The starting design is a nanobody modelled against a helix, a loop and neighbouring strands of its target, an ABM domain-containing protein from Pseudomonadota.

Target sequence: MAAIIIAHFKAQEGKLAEMAEVFKASLGATRGFDGCIGLDVYVEESANMYTLIEEWESVAHYDAYLQWRIDTGIKEATASIIEGGWDNGVTIQRLGAKLDI

Starting nanobody: EVQLVESGGGLVQPGGSLRLSCAASGFTFGEYAMSWVRQAPGKGLEWIGRITIMGSAKYNPSLESLVTISRDNSKNTLYLQMNSLRAEDTATYYCARDNRPFLRSSPLSALDVWGQGTTVTVSS

Predicted complex (target, then binder):
Amino acid sequence: MAAIIIAHFKAQEGKLAEMAEVFKASLGATRGFDGCIGLDVYVEESANMYTLIEEWESVAHYDAYLQWRIDTGIKEATASIIEGGWDNGVTIQRLGAKLDI
Amino acid sequence: EVQLVESGGGLVQPGGSLRLSCAASGFTFGEYAMSWVRQAPGKGLEWIGRITIMGSAKYNPSLESLVTISRDNSKNTLYLQMNSLRAEDTATYYCARDNRPFLRSSPLSALDVWGQGTTVTVSS
Repeated sequence: MAAIIIAHFKAQEGKLAEMAEVFKASLGATRGFDGCIGLDVYVEESANMYTLIEEWESVAHYDAYLQWRIDTGIKEATASIIEGGWDNGVTIQRLGAKLDI
Repeated sequence: EVQLVESGGGLVQPGGSLRLSCAASGFTFGEYAMSWVRQAPGKGLEWIGRITIMGSAKYNPSLESLVTISRDNSKNTLYLQMNSLRAEDTATYYCARDNRPFLRSSPLSALDVWGQGTTVTVSS
């Protein structure tokens, strides 16, 4: 069952450019991870925030990827650029079924 | 800067086997999925398959029994093993870096860096 993931990353003041560099360095691995169908990155400058819109083969594939990032140190590596650190500045939505409306 | 260079092409007889190599440089090879694509003379591009950063491969269903994609991240090299080759497998073979956007129309639209290609001719 395909999964749509919306991930929001709130940057610390003045850190938008640094956060973009982290995405440039890291998202190849995301796009190339088992089960990643694709993703794009958007910026909302007025909110000092990036939003990733992602499609995965399943929520389980995404959760395995996320655990891999945590296990390999993403929270520590981004502590100085994410507002309030990973646990406070990253919001992940796992969207449910697409409605036929 | 970012480069992909294919090698291993040449003339092979029907029923033969061939292994193509793709040497990558200028980027962190192990952090990208990679694809193989081919183009027969006078035809459009045909996606062969894709290998993830973890080594899992998916293939074009029409070619799945004929090809195997592998990678050696320590050598920055992608491989395509082809077996039981036929005349219709005559083509230029390309490796490409796979960098999937959210919305795309085909596996080919995900490919952002291409090699120059290596030519395989299957002929008696």

Numbering is sequential along each chain. CDR1 meets the target helix at Gly28 and Ala29, CDR2 covers target Gly32 to Asp34, and CDR3 follows the target strand from Ile37 to Asp40. Nothing here was measured: all structures and outcomes are computed. Each candidate is built on and compared with the reference, the best design so far.

## Candidate 1

Q: Binder Tyr32 rests on target Gly28, while binder Pro101 grazes target Arg31 and the strand. What does Y32N/P101L do?

A: It ranks better and becomes the reference. Both new side chains make only faint contact, and binder Arg100 loses its hydrogen bond to target Cys36, so the contacts leave the gain unexplained.

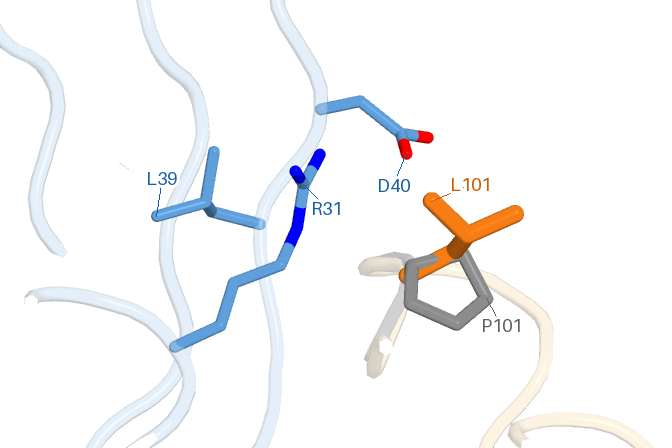
P101L, with the old side chain gray, the new one orange, and target Arg31, Leu39 and Asp40 blue. Only one of the repeated predictions is pictured each time, with dashes for its possible hydrogen bonds; the discussion ignores those that don't recur across predictions.

## Candidate 2

Q: Binder Ser56 brushes target Asp34, and binder Leu103 has no stable partner. How does S56T/L103H fare?

A: Predicted affinity is higher, and both swaps are kept. Thr56 hydrogen-bonds to target Asp34, while His103 skims target Asp40. The added bond may explain the gain, though neither swap is isolated.

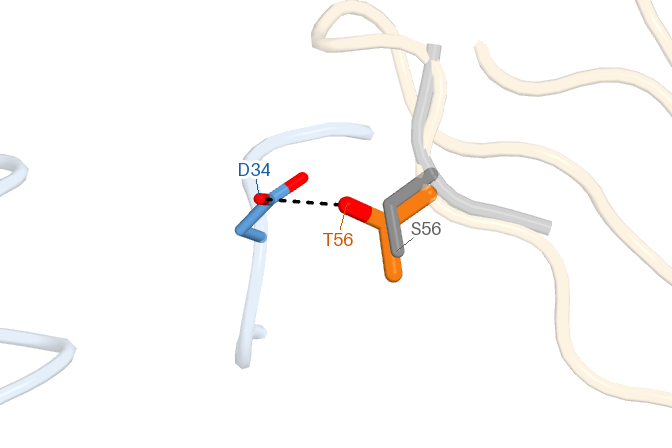
S56T beside target Asp34.

## Candidate 3

Q: What follows from E31F/L101R/F102R? Binder Glu31 contacts target Ala29, Leu101 grazes the strand, and Phe102 lies against target Ile4, Leu39, Asp40 and Ile53 to Glu55.

A: The modelled interface deteriorates sharply. Phe31 preserves the old contacts, but Arg101 approaches the like-charged target Arg31, and Arg102 loses some packing and both hydrogen bonds to the strand. Repulsion and poorer fit probably combine.

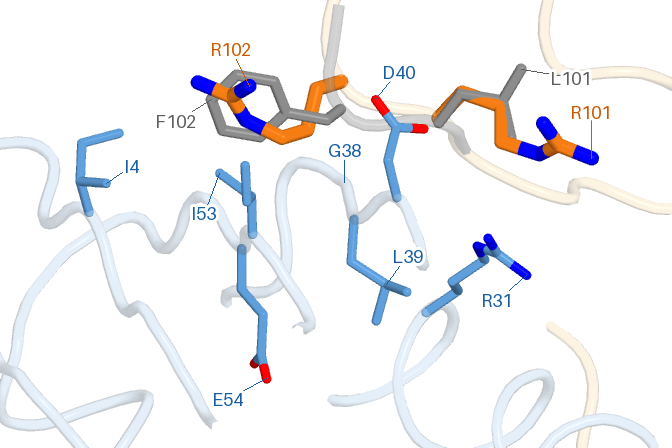
F102R/L101R among target Ile4, Arg31, Leu39, Asp40 and Ile53.

## Candidate 4

Q: Binder Arg50 and Asn99 both hydrogen-bond to target Arg31. Where does R50Y/N99Q rank?

A: Worse than the reference. Gln99 bonds to target Arg31 through its backbone, but Tyr50 only brushes target Cys36 and Glu57. CDR3 contacts also rearrange, so losing Arg50's bond is just one possible cause.

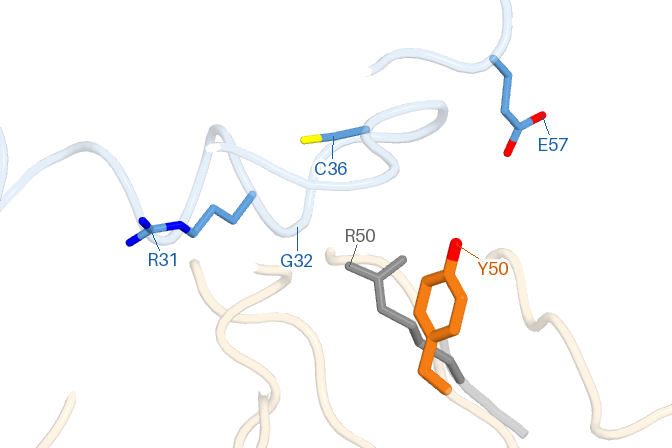
R50Y near target Arg31, Cys36 and Glu57.

## Candidate 5

Q: Binder Arg100 touches target Arg31 and Ile37, next to the binder's loosely placed Leu101 and well-packed Phe102. What about R100T/L101M/F102I?

A: The calculation strongly disfavors it. No reliable pose emerges, perhaps because smaller side chains at 100 and 102 cannot hold CDR3 along the strand.

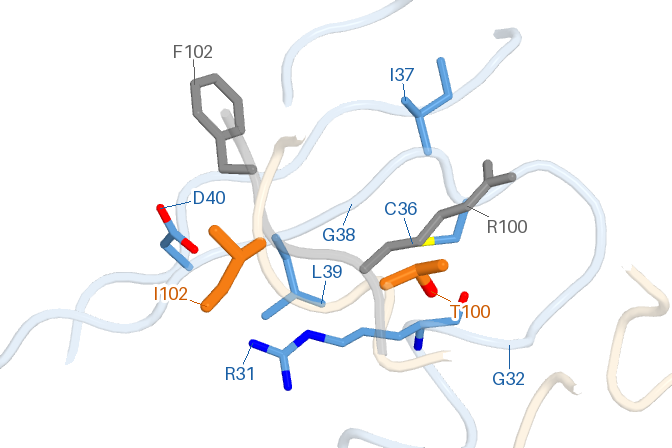
F102I/R100T laid onto the reference pose, with target Arg31 and Cys36 to Asp40.

## Candidate 6

Q: Binder Met54 leans on target Phe33 and Asp34, while binder Ser105 has no lasting contact. How does M54R/S105A compare?

A: Predicted affinity is lower. Arg54 keeps the same partners and Ala105 gains none, so the contacts offer no clear reason.

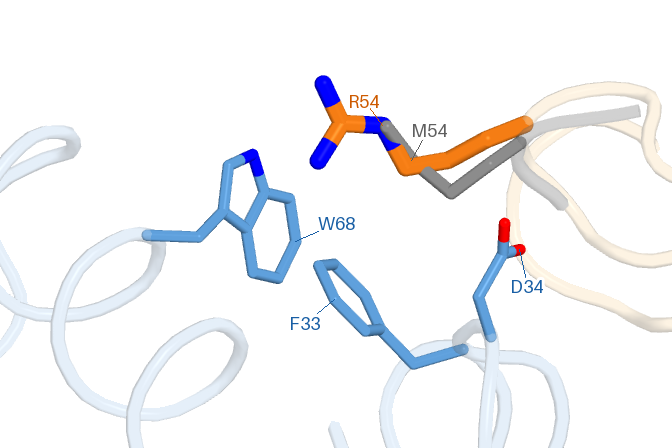
M54R with target Phe33, Asp34 and Trp68.

## Candidate 7

Q: Binder Thr52 touches target Phe33 and hydrogen-bonds to Asp34; binder Arg100 meets target Arg31 and Ile37. What does T52R/R100F bring?

A: It ranks far worse. Arg52 bonds to the target backbone, but Phe100 scarcely reaches target Arg31. The pose shifts, and the binder loses hydrogen bonds from Glu31 and Arg50, plus Lys58's salt bridge. The new contacts apparently cannot compensate.

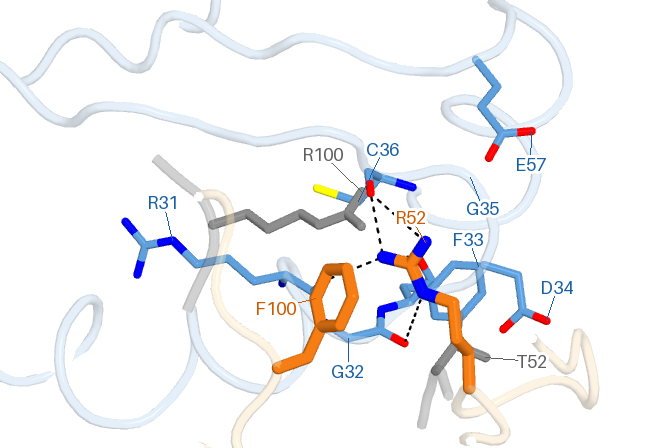
T52R/R100F around target Arg31 to Cys36 and Glu57.

## Candidate 8

Q: Binder Thr52 bonds to target Asp34, and binder Leu101 skims target Arg31. How is T52G/L101R judged?

A: It is heavily disfavored by the calculation. Gly52 has no hydroxyl to offer, binder Met54 slips off target Asp34, and Arg101 presses against target Arg31. A looser CDR2 and charge repulsion are both plausible causes.

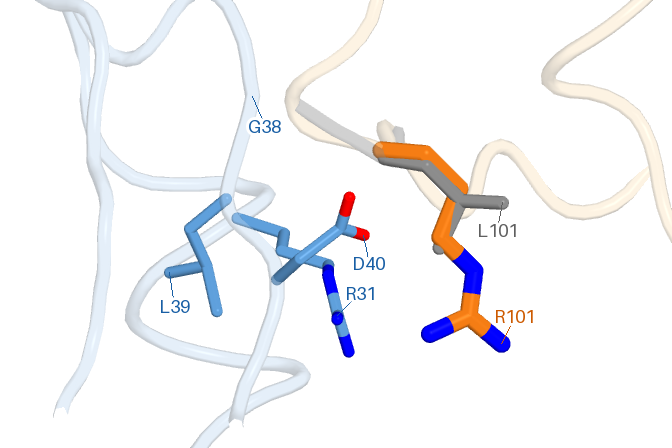
L101R beside target Arg31 and Gly38 to Asp40.

## Candidate 9

Q: Binder Met54 covers target Phe33 and Asp34, while binder Phe102 spans the strands. What happens with M54R/F102R?

A: Predicted affinity is much lower. Arg54 retains its neighbours, but Arg102 loses target Ile4, Glu54, Glu55 and the backbone bond to Leu39. Despite nearby acids, this patch seems to suit a nonpolar ring.

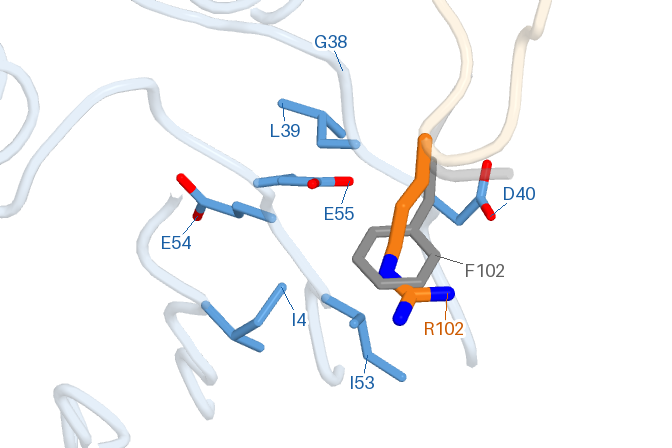
F102R among target Ile4, Leu39, Asp40 and Ile53 to Glu55.

## Candidate 10

Q: Binder Ile53 nestles against target Ala29, Gly32 and Phe33. Binder Arg100 touches target Arg31 and Ile37, while Arg104 currently lacks a stable partner. What of I53A/R100Q/R104K?

A: This candidate ranks far worse. Its placement is uncertain; trimming side chains in both CDR2 and CDR3 may remove too much support.

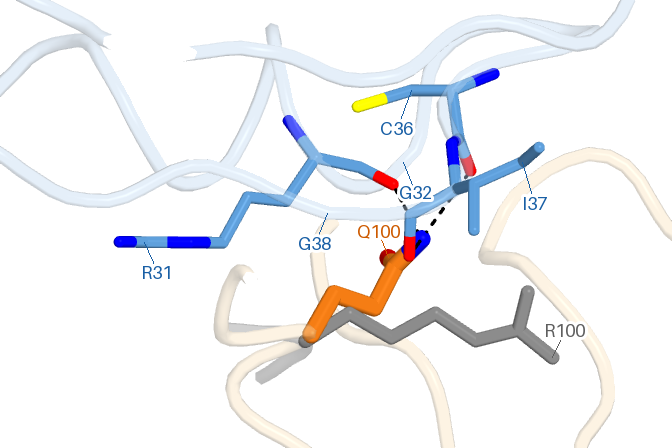
R100Q near target Arg31, Cys36 and Ile37.

## Candidate 11

Q: Binder Arg50 bonds to the backbone of target Arg31, which binder Leu101 lightly touches. How does R50I/L101F fare?

A: Predicted affinity is far lower, and no dependable pose is found. Isoleucine cannot supply that side-chain bond, and phenylalanine may crowd the loop, but either explanation is tentative.

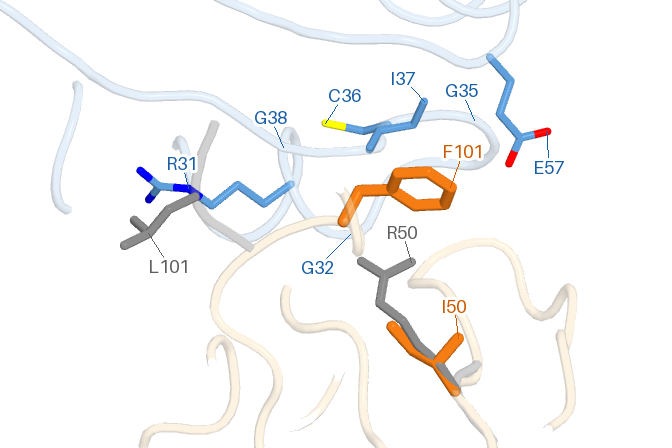
L101F/R50I laid onto the reference pose, with target Arg31, Cys36, Ile37 and Glu57.

## Candidate 12

Q: Binder Lys58 forms a salt bridge with target Glu57; binder Leu101 grazes the strand, and Ser109 makes no regular contact. What does K58S/L101P/S109D do?

A: The modelled interface improves, making this the reference. Neither Ser58 nor Asp109 holds the target, but binder Arg100 and Arg104 regain hydrogen bonds to the backbone of target Cys36 and Ile37, respectively. The restored proline may steady CDR3, although leucine also appeared in an improvement and no swap is isolated.

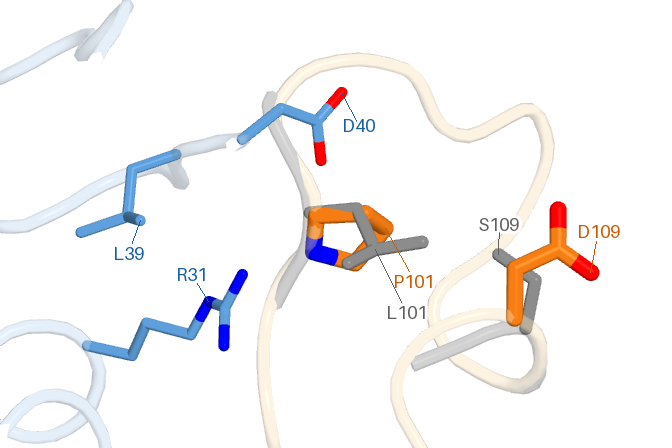
L101P/S109D with target Arg31, Leu39 and Asp40.

## Candidate 13

Q: Binder Asn32 skims target Gly28; binder Pro101 touches the strand lightly and Phe102 extensively. Where does N32F/P101R/F102R land?

A: It ranks much worse. Phe32 settles on target Gly28, but Arg101 meets target Arg31, and binder positions 100 and 102 both lose their backbone bonds to target Leu39. Like charges and broken strand pairing probably outweigh the added packing.

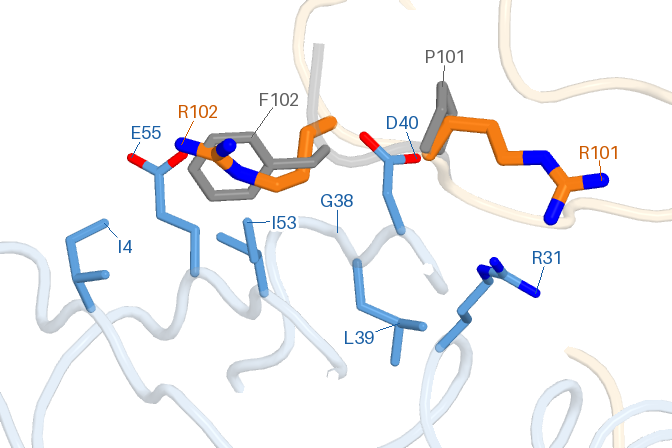
F102R/P101R among target Ile4, Arg31, Leu39, Asp40 and Ile53.

## Candidate 14

Q: Binder Thr52 and Met54 sit against target Asp34, with binder Phe102 on the strands. What results from T52S/M54R/F102R?

A: The modelled interface deteriorates greatly. Ser52 keeps the hydrogen bond without the packing, and Arg54 keeps its partners. Arg102 again loses target Ile4 and the Leu39 backbone bond, making it the likeliest contributor.

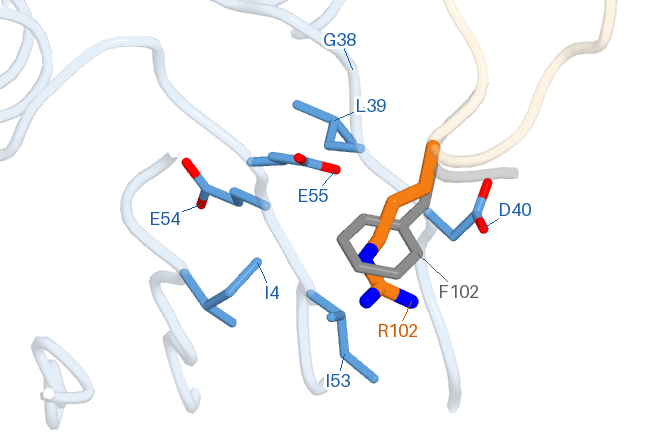
F102R beside target Ile4, Leu39, Asp40 and Ile53.

## Candidate 15

Q: Binder Asn99 rests on target Arg31; binder Arg100 engages target Arg31, Cys36, Ile37 and Leu39, while Pro101 brushes the strand. How does N99Y/R100W/P101H compare?

A: The calculation disfavors it by a wide margin. The pose is unresolved; three consecutive aromatic rings may be too bulky here.

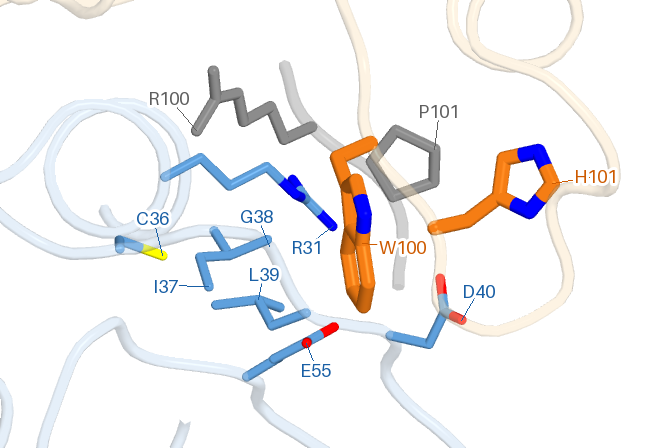
R100W/P101H with target Arg31 and Cys36 to Asp40.

## Candidate 16

Q: What if N99L/R100V puts aliphatic side chains at the binder positions facing target Arg31 and the strand?

A: Predicted affinity is much lower. No trustworthy pose results, but neither side chain can hydrogen-bond, which may matter beside exposed target backbone.

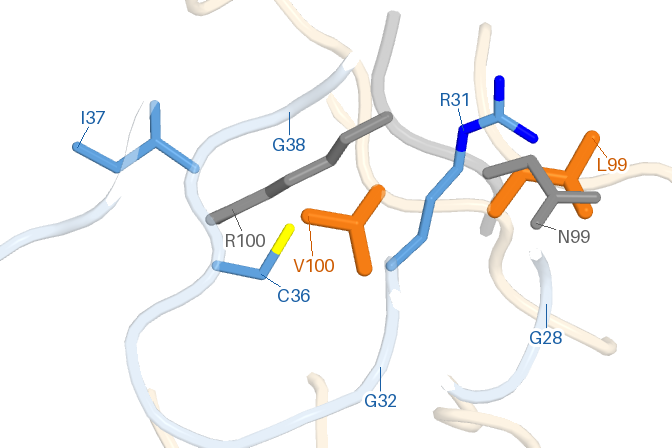
R100V/N99L near target Arg31, Cys36 and Ile37.

## Candidate 17

Q: Binder Ala33 just reaches target Gly32, and binder Thr52 bonds to target Asp34. What comes of A33I/T52N?

A: It ranks far worse. The binder cannot be placed with confidence, possibly because larger side chains do not fit this close to the target.

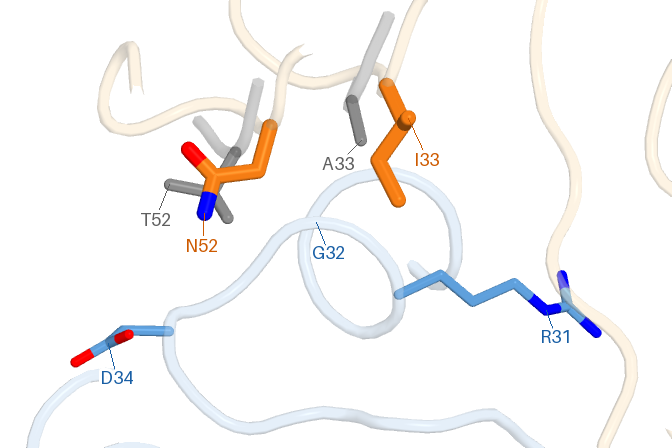
T52N/A33I beside target Arg31, Gly32 and Asp34.

## The resulting design

Candidate 12 is best overall, ranking far better than the start, with a confidently predicted interface. It carries Y32N/S56T/K58S/L103H/S109D, with position 101 back at proline.

Final nanobody: EVQLVESGGGLVQPGGSLRLSCAASGFTFGENAMSWVRQAPGKGLEWIGRITIMGTASYNPSLESLVTISRDNSKNTLYLQMNSLRAEDTATYYCARDNRPFHRSSPLDALDVWGQGTTVTVSS

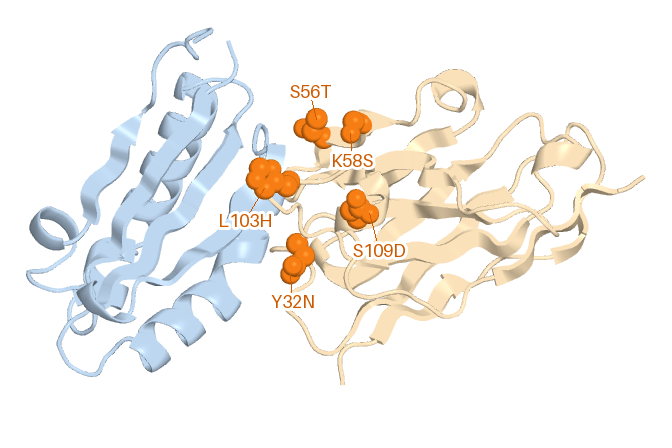
The final complex, target pale blue and binder pale orange, with side chains that differ from the start as orange spheres.

## What this target wants

Because swaps came in groups, single-position preferences are inferences. In CDR3, the predictions favor Phe102's nonpolar ring against target Ile4, Leu39 and Ile53, and long hydrogen-bond donors at Arg100 and Arg104. Binder positions 100 and 102 pair with the backbone of target Leu39, while a compact Asn99 sits beside target Arg31.

In CDR2, they favor Arg50 reaching the target backbone, small hydroxyl-bearing Thr52 and Thr56 at target Asp34, and hydrophobic binder Ile53 and Met54 around target Phe33. The salt bridge from binder position 58 appears dispensable.

The predictions argue against arginine at binder positions 101, 102 and perhaps 54, extra bulk at 52, and replacing Arg50 or Arg100.